# Nanobody design against a GNAT acetyltransferase

The target was an acetyltransferase (GNAT) domain-containing protein.

Target sequence: MILFKQAMLEDANELVKVKIEAFKEDVLLYGSGPSGHDSLDIQRNLIKNELCYKILNRNKIIGGFVIFNRGNNHFRLGNIFIHPDYQNKGIGTLAIKFIEKEFNYVKKWSLDTPYLSYRNHHFYEKMGYKKVSETKPEEGSEFRLYEYEKIMG

Starting nanobody, numbered sequentially along the chain: QVQLVESGGGLVQAGGSLRLSCAASGSISSFSELGWYRQAPGKQRELVAVIFDDGDTKYADSVEGRSTISSDNAKNTVYLQLSSLKPEDTAVYYCNAANSYLFGSGPGPQYWGQGTQVTVSS

This is the structural model for those sequences.
């Protein structure tokens, strides 16, 4: 049984452990995961200052996400992460449905995802997101983020 | 651990068609995505087509409407049908199998074939 609950400070260590596993392939491919994904201090700050959630299977933390209020009924979805052992079980779809129901007053959602993450592109587009822009790569790099938006209505 | 072998490349006149095949040494049904990429001389490798584990497909703009990706899990084979070929389609075509994590930043663990040359003459 999959549950979504707001994270508490005592969850921070376990959330970071799961995050490290969820982004291990990113480290191999890009030399790093998302900024701060392995930082306990950053995870604690997210729990204190943002809408931070844990994903539970039978009281075990198997993933999480963070939501940022950008004002003007615009919320930004930070990285969703799911432990590799729980991939391909429809949990991503459940998370998006939970988020949209819980924050049903939000008019616009935004997020980003790396340019080579074709499975993420497919998933978000299937959930009604549309690519609206890309970041500019740093000199000597091809790395960029695709920016996605979903207008609620 | 899984080996991929492409075949079906060759020399083709502009406007012609080719079917590329990619035979896997093991089961392809466990991968989250199967794809074809290409690399022209002096260019970076680029996506041509991908089929996801839910059966949906995605194509590069340059080949949309002229290509079809499919898979046969019983034969452990991935196919790319190319039609209305143009000289700019000339490249080495690579088969790819990947087990990407949803919401991860990259393709995850992946395997590549050695490639098959496609040459389109004008």

All structures and changes in binding described here were computational predictions, unconfirmed by measurement.

## The CDR2 and CDR3 loops

The first trial combined D53Y in the binder's CDR2 with L102S in CDR3. The starting nanobody had no reliable placement on the target, so neither old residue had known partners. The variant scored below the parent. It too lacked a dependable pose, so contacts could not explain the drop.

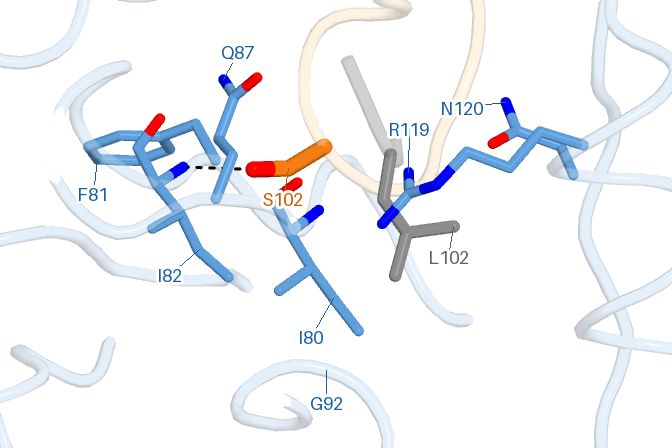
Binder swap L102S with target I80, F81, I82, R119 and N120, the old side chain in gray, the new one in orange and target residues in blue. In every panel, a dashed line is a polar contact in that particular model; only those that persist from model to model count as bonds in the text.

Trial 2 made F52M in CDR2, exchanging an aromatic ring with no assignable contacts for a flexible chain. The modelled interaction got weaker. The binder's position remained uncertain, leaving no structural reason to offer.

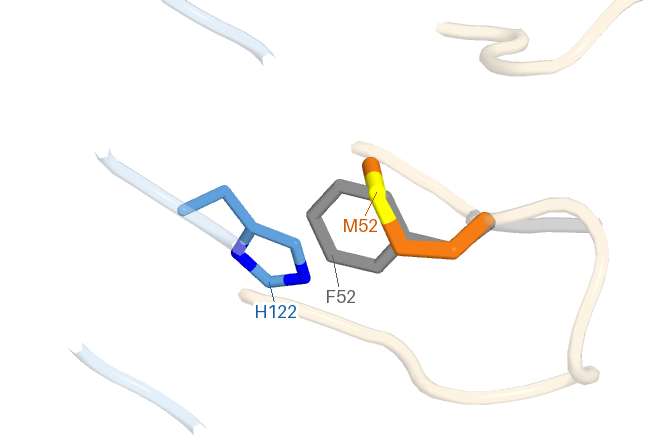
F52M and target H122, with the old binder laid onto the new pose.

Trial 3, G108Q, added a polar side chain to a CDR3 glycine whose surroundings were equally undefined. Predicted affinity was essentially unchanged. With still no settled pose, this said little about the position, and the starting design remained the parent.

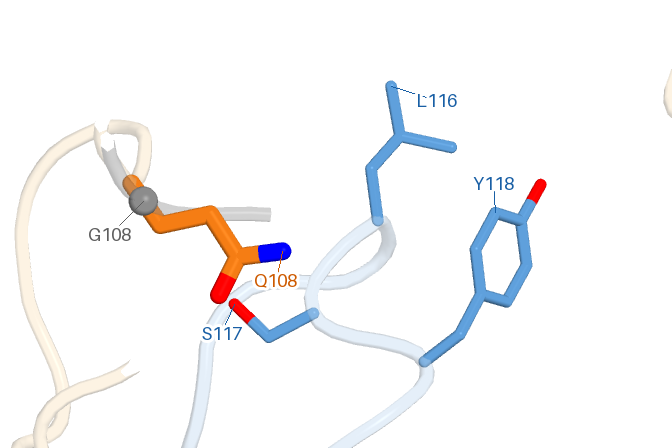
G108Q and target L116, S117 and Y118, with the old binder laid onto the new pose.

Trial 4 made N99R in CDR3, where the asparagine had no identifiable partner. This swap was expected to enhance affinity, and the variant became the parent. The nanobody now took up a defined pose, with R99 lying against target E25 in a salt bridge. A long, positive side chain suits an exposed helical glutamate, and the pairing probably helped fix the binder's orientation.

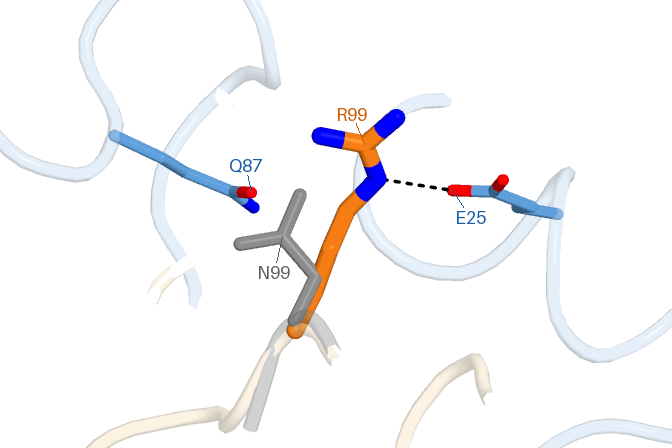
N99R and target E25 and Q87, with the old binder laid onto the new pose.

Trial 5 applied F52M to this parent, in which the phenylalanine rested against target Y118, R119 and H122. The variant scored far below the parent, and its placement became unreliable. In this background, the ring's broad contact may have been needed to steady the complex.

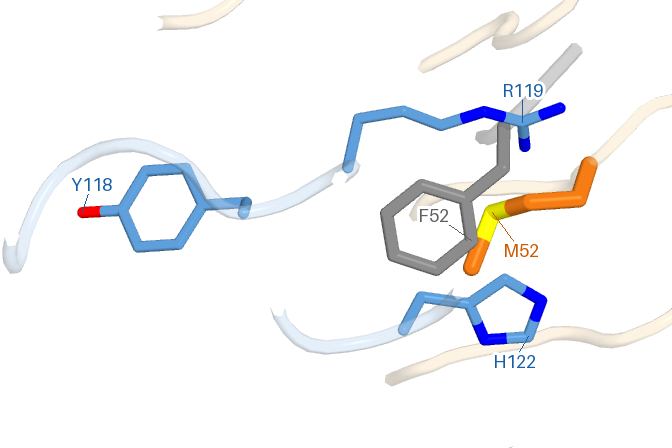
F52M with target Y118, R119 and H122.

Trial 6 made D56E/P109R. Binder D56 lay against target H122, hydrogen-bonded to it and formed a salt bridge with K126, while binder P109 sat against target E25, D26 and L29. The modelled interaction got much weaker, and the defined pose was lost. Glutamate may have overshot its partners, or removing proline may have loosened CDR3 despite arginine's complementary charge. The effects could not be separated.

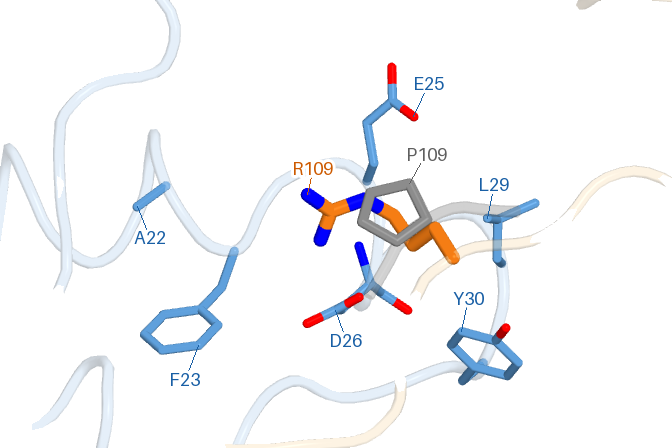
P109R with target A22, F23, E25, D26, L29 and Y30.

## CDR1 and its neighbouring loops

Trial 7 paired E33Q in CDR1 with S100L in CDR3. Both old residues touched target R119, and E33 also hydrogen-bonded to its backbone. The pair scored above the parent and was carried forward. Q33 hydrogen-bonded to the backbone of target L116, Y118 and R119 and leaned on Y118, while L100 spread across S117, R119 and N120. Elsewhere, binder S32 gained a hydrogen bond to target R119, binder K58 and S105 reached target Y118 and L145 respectively, and binder D56 lost its salt bridge.

Glutamine can donate hydrogen bonds to backbone carbonyls, which a charged glutamate cannot, and leucine buries more surface than serine. Either could explain the gain, since neither was tried alone.

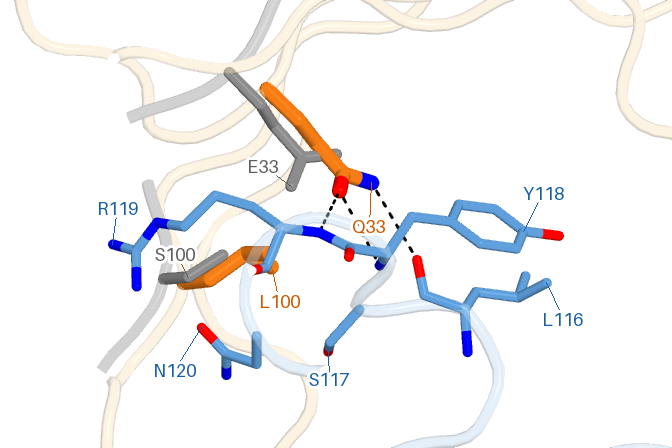
E33Q/S100L with target L116, S117, Y118, R119 and N120.

Trial 8, R99N, restored the original asparagine in place of the arginine paired with target E25. The reversal was expected to reduce affinity sharply. The binder no longer docked convincingly, suggesting that the added contacts around target R119 could not stand in for the salt bridge.

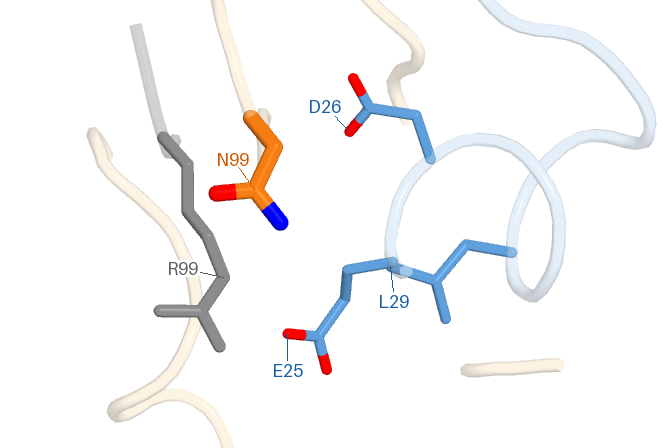
R99N with target E25, D26 and L29.

Trial 9, D53I/R99L, put hydrophobic side chains at two charged positions. Binder D53 had formed a salt bridge with target R119, and binder R99 with target E25. The variant fell far below the parent in predicted affinity and had no trustworthy pose. Neither replacement could pair with a charge, a likely cause, though the share of each was unknown.

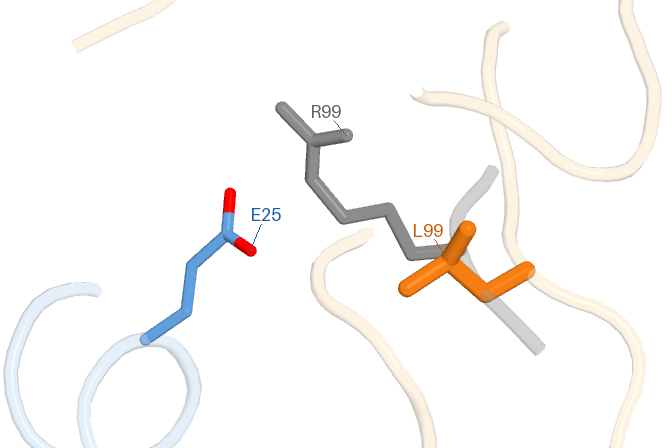
R99L and target E25, with the variant laid onto the earlier design's pose.

Trial 10 made F31H in CDR1, at a phenylalanine that only grazed target N88. The modelled interaction got much weaker, and the pose became uncertain. So slight a contact did not explain the loss. The ring may instead have supported the shape of the binder's own loops.

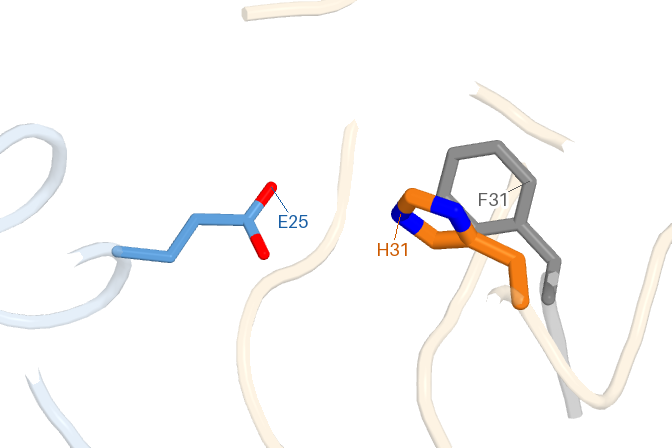
F31H and target E25, with the variant laid onto the earlier design's pose.

## The CDR2 surface

Trial 11 made D53Y/D56E, changing the aspartate paired with target R119 and the one hydrogen-bonded to target H122. It scored far below the parent, with no dependable placement. Tyrosine removed a charge and added bulk, while glutamate kept its charge but extended its reach. Every variant altering either aspartate had fared worse, consistent with a preference for short acids, but each had carried a second swap.

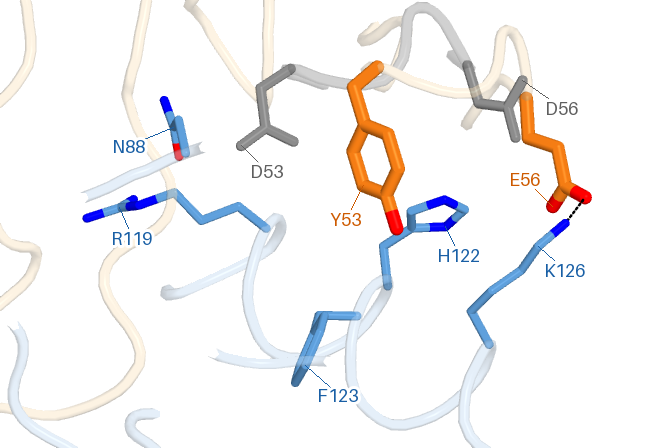
D53Y/D56E with target N88, R119, H122, F123 and K126.

## CDR3 and the adjoining CDR2

Trial 12 made G108R, at a glycine whose backbone hydrogen-bonded to target Y30. The swap was expected to reduce affinity greatly. That bond survived, and binder D56 regained its salt bridge with target K126, but binder S32 lost its hydrogen bond to target R119 and binder L100 lost contact with target N120. Arginine may have shifted the docked loop, although these changes only partly accounted for so large a drop. Glutamine's neutral result here had come before there was a defined pose to disturb.

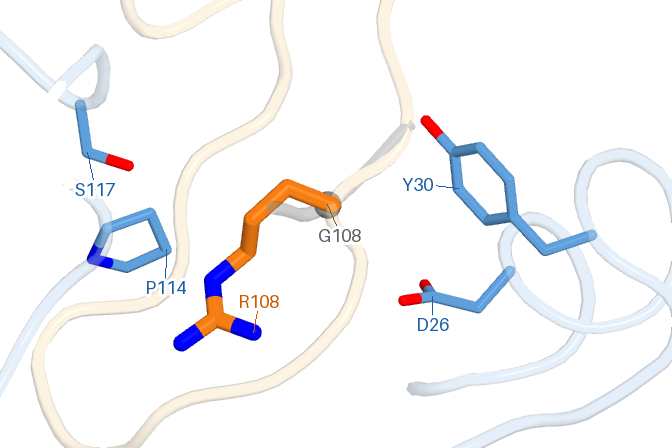
G108R with target D26, Y30, P114 and S117.

Trial 13 brought F52M into the parent carrying E33Q/N99R/S100L, where F52 still touched target Y118, R119 and H122. The modelled interaction got stronger, and the variant became the parent. M52 kept R119 and H122 but left Y118. Binder Q44 reached target E142 and binder F103 reached target L111, while binder Y37 lost target Y118 and binder L102 lost a backbone hydrogen bond to target Y124.

The same swap had scored lower twice, and the parent differed from that of trial 5 only by E33Q/S100L. With Q33 and K58 now against target Y118, the ring may have become dispensable, letting a flexible methionine ease the overall fit.

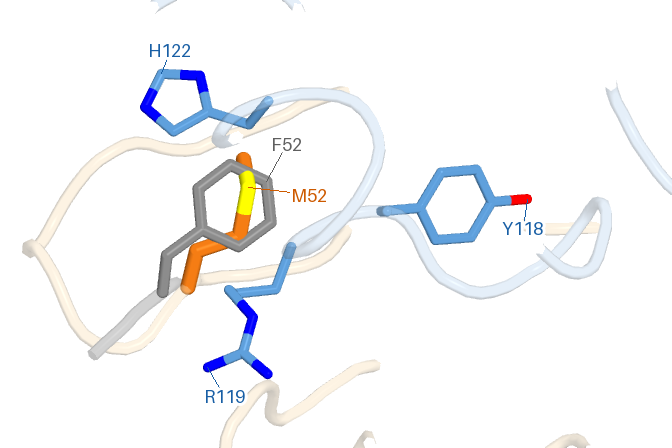
F52M with target Y118, R119 and H122.

Trial 14 tried R99N in this parent, again replacing the arginine that faced target E25. The variant scored far below the parent and could not be placed reliably. Asparagine was presumably still unable to hold the glutamate, being short and uncharged.

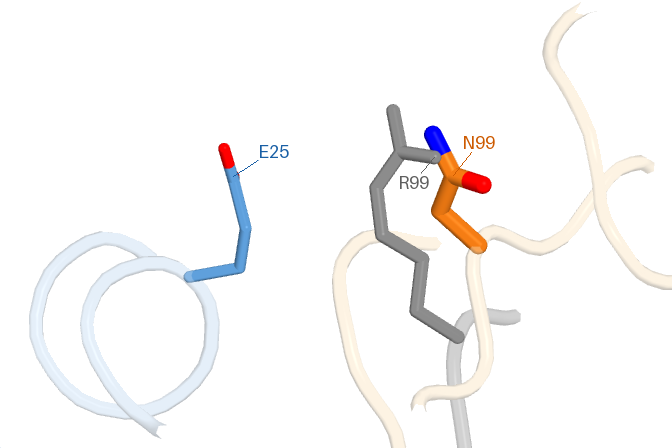
R99N with target E25.

Trial 15 made G106M, at a CDR3 glycine that just brushed target P114. Predicted affinity stayed about the same, and the parent was retained. M106 reached target D26, G33 and P34, binder P107 met target F143, and the Y37 and L102 contacts lost in trial 13 returned. However, binder R99 lost its close packing against target E25, as did binder F103 against target L111. The gains and losses plausibly cancelled.

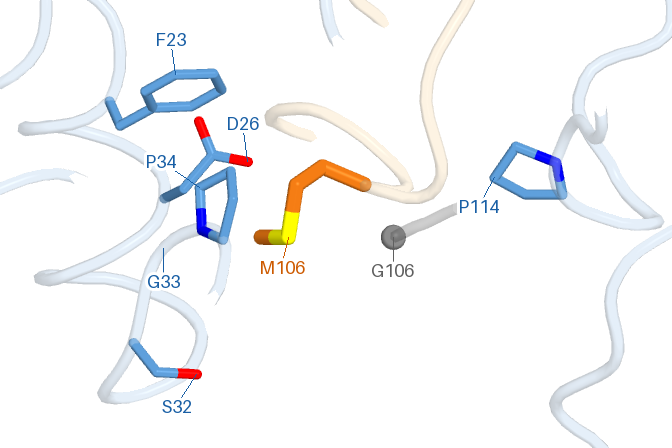
G106M with target F23, D26, S32, G33, P34 and P114.

## The assembled interface

The best design came from trial 13 and carried E33Q/F52M/N99R/S100L. It scored far above the start and had a confidently predicted interface.

Final sequence: QVQLVESGGGLVQAGGSLRLSCAASGSISSFSQLGWYRQAPGKQRELVAVIMDDGDTKYADSVEGRSTISSDNAKNTVYLQLSSLKPEDTAVYYCNAARLYLFGSGPGPQYWGQGTQVTVSS

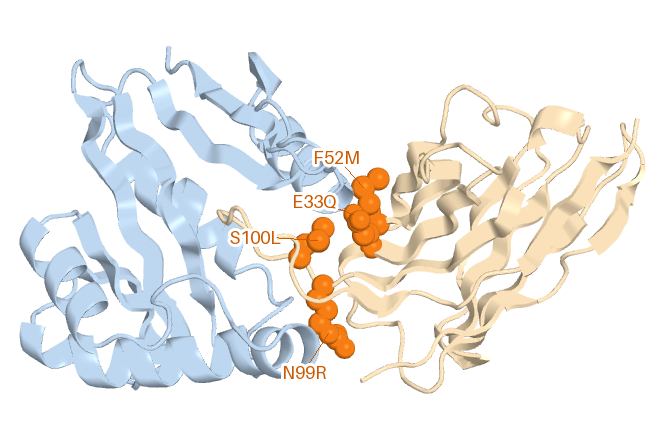
The whole final complex, target in pale blue and binder in pale orange, with side chains that differ from the start as orange spheres.

## What the target wants from a binder

The predictions most clearly favored a long, positive side chain at binder position 99, facing target E25. Around target L116 to N120, they favored a neutral hydrogen-bond donor at 33 together with a hydrophobic residue at 100. Methionine at 52 was preferred only with that pair present. Short acids at binder 53, 54 and 56 complemented target R119, H122 and K126, though none was tested alone.

CDR3 supplied much of the remaining modelled interface. Binder F103 nestled among target L77, I80, I96, L111 and Y124, and binder L102 met target F123 and Y124, suggesting a need for nonpolar side chains at both. Binder Y101, P109 and Y111 covered the target helix around E25 and D26. These roles were inferred from the structure rather than from isolated swaps.

The predictions argued against removing the charge at 99, putting histidine at 31 or arginine at 108, and, less certainly, altering D53, D56 or P109. Extra bulk at 106 brought new contacts but no expected gain in affinity.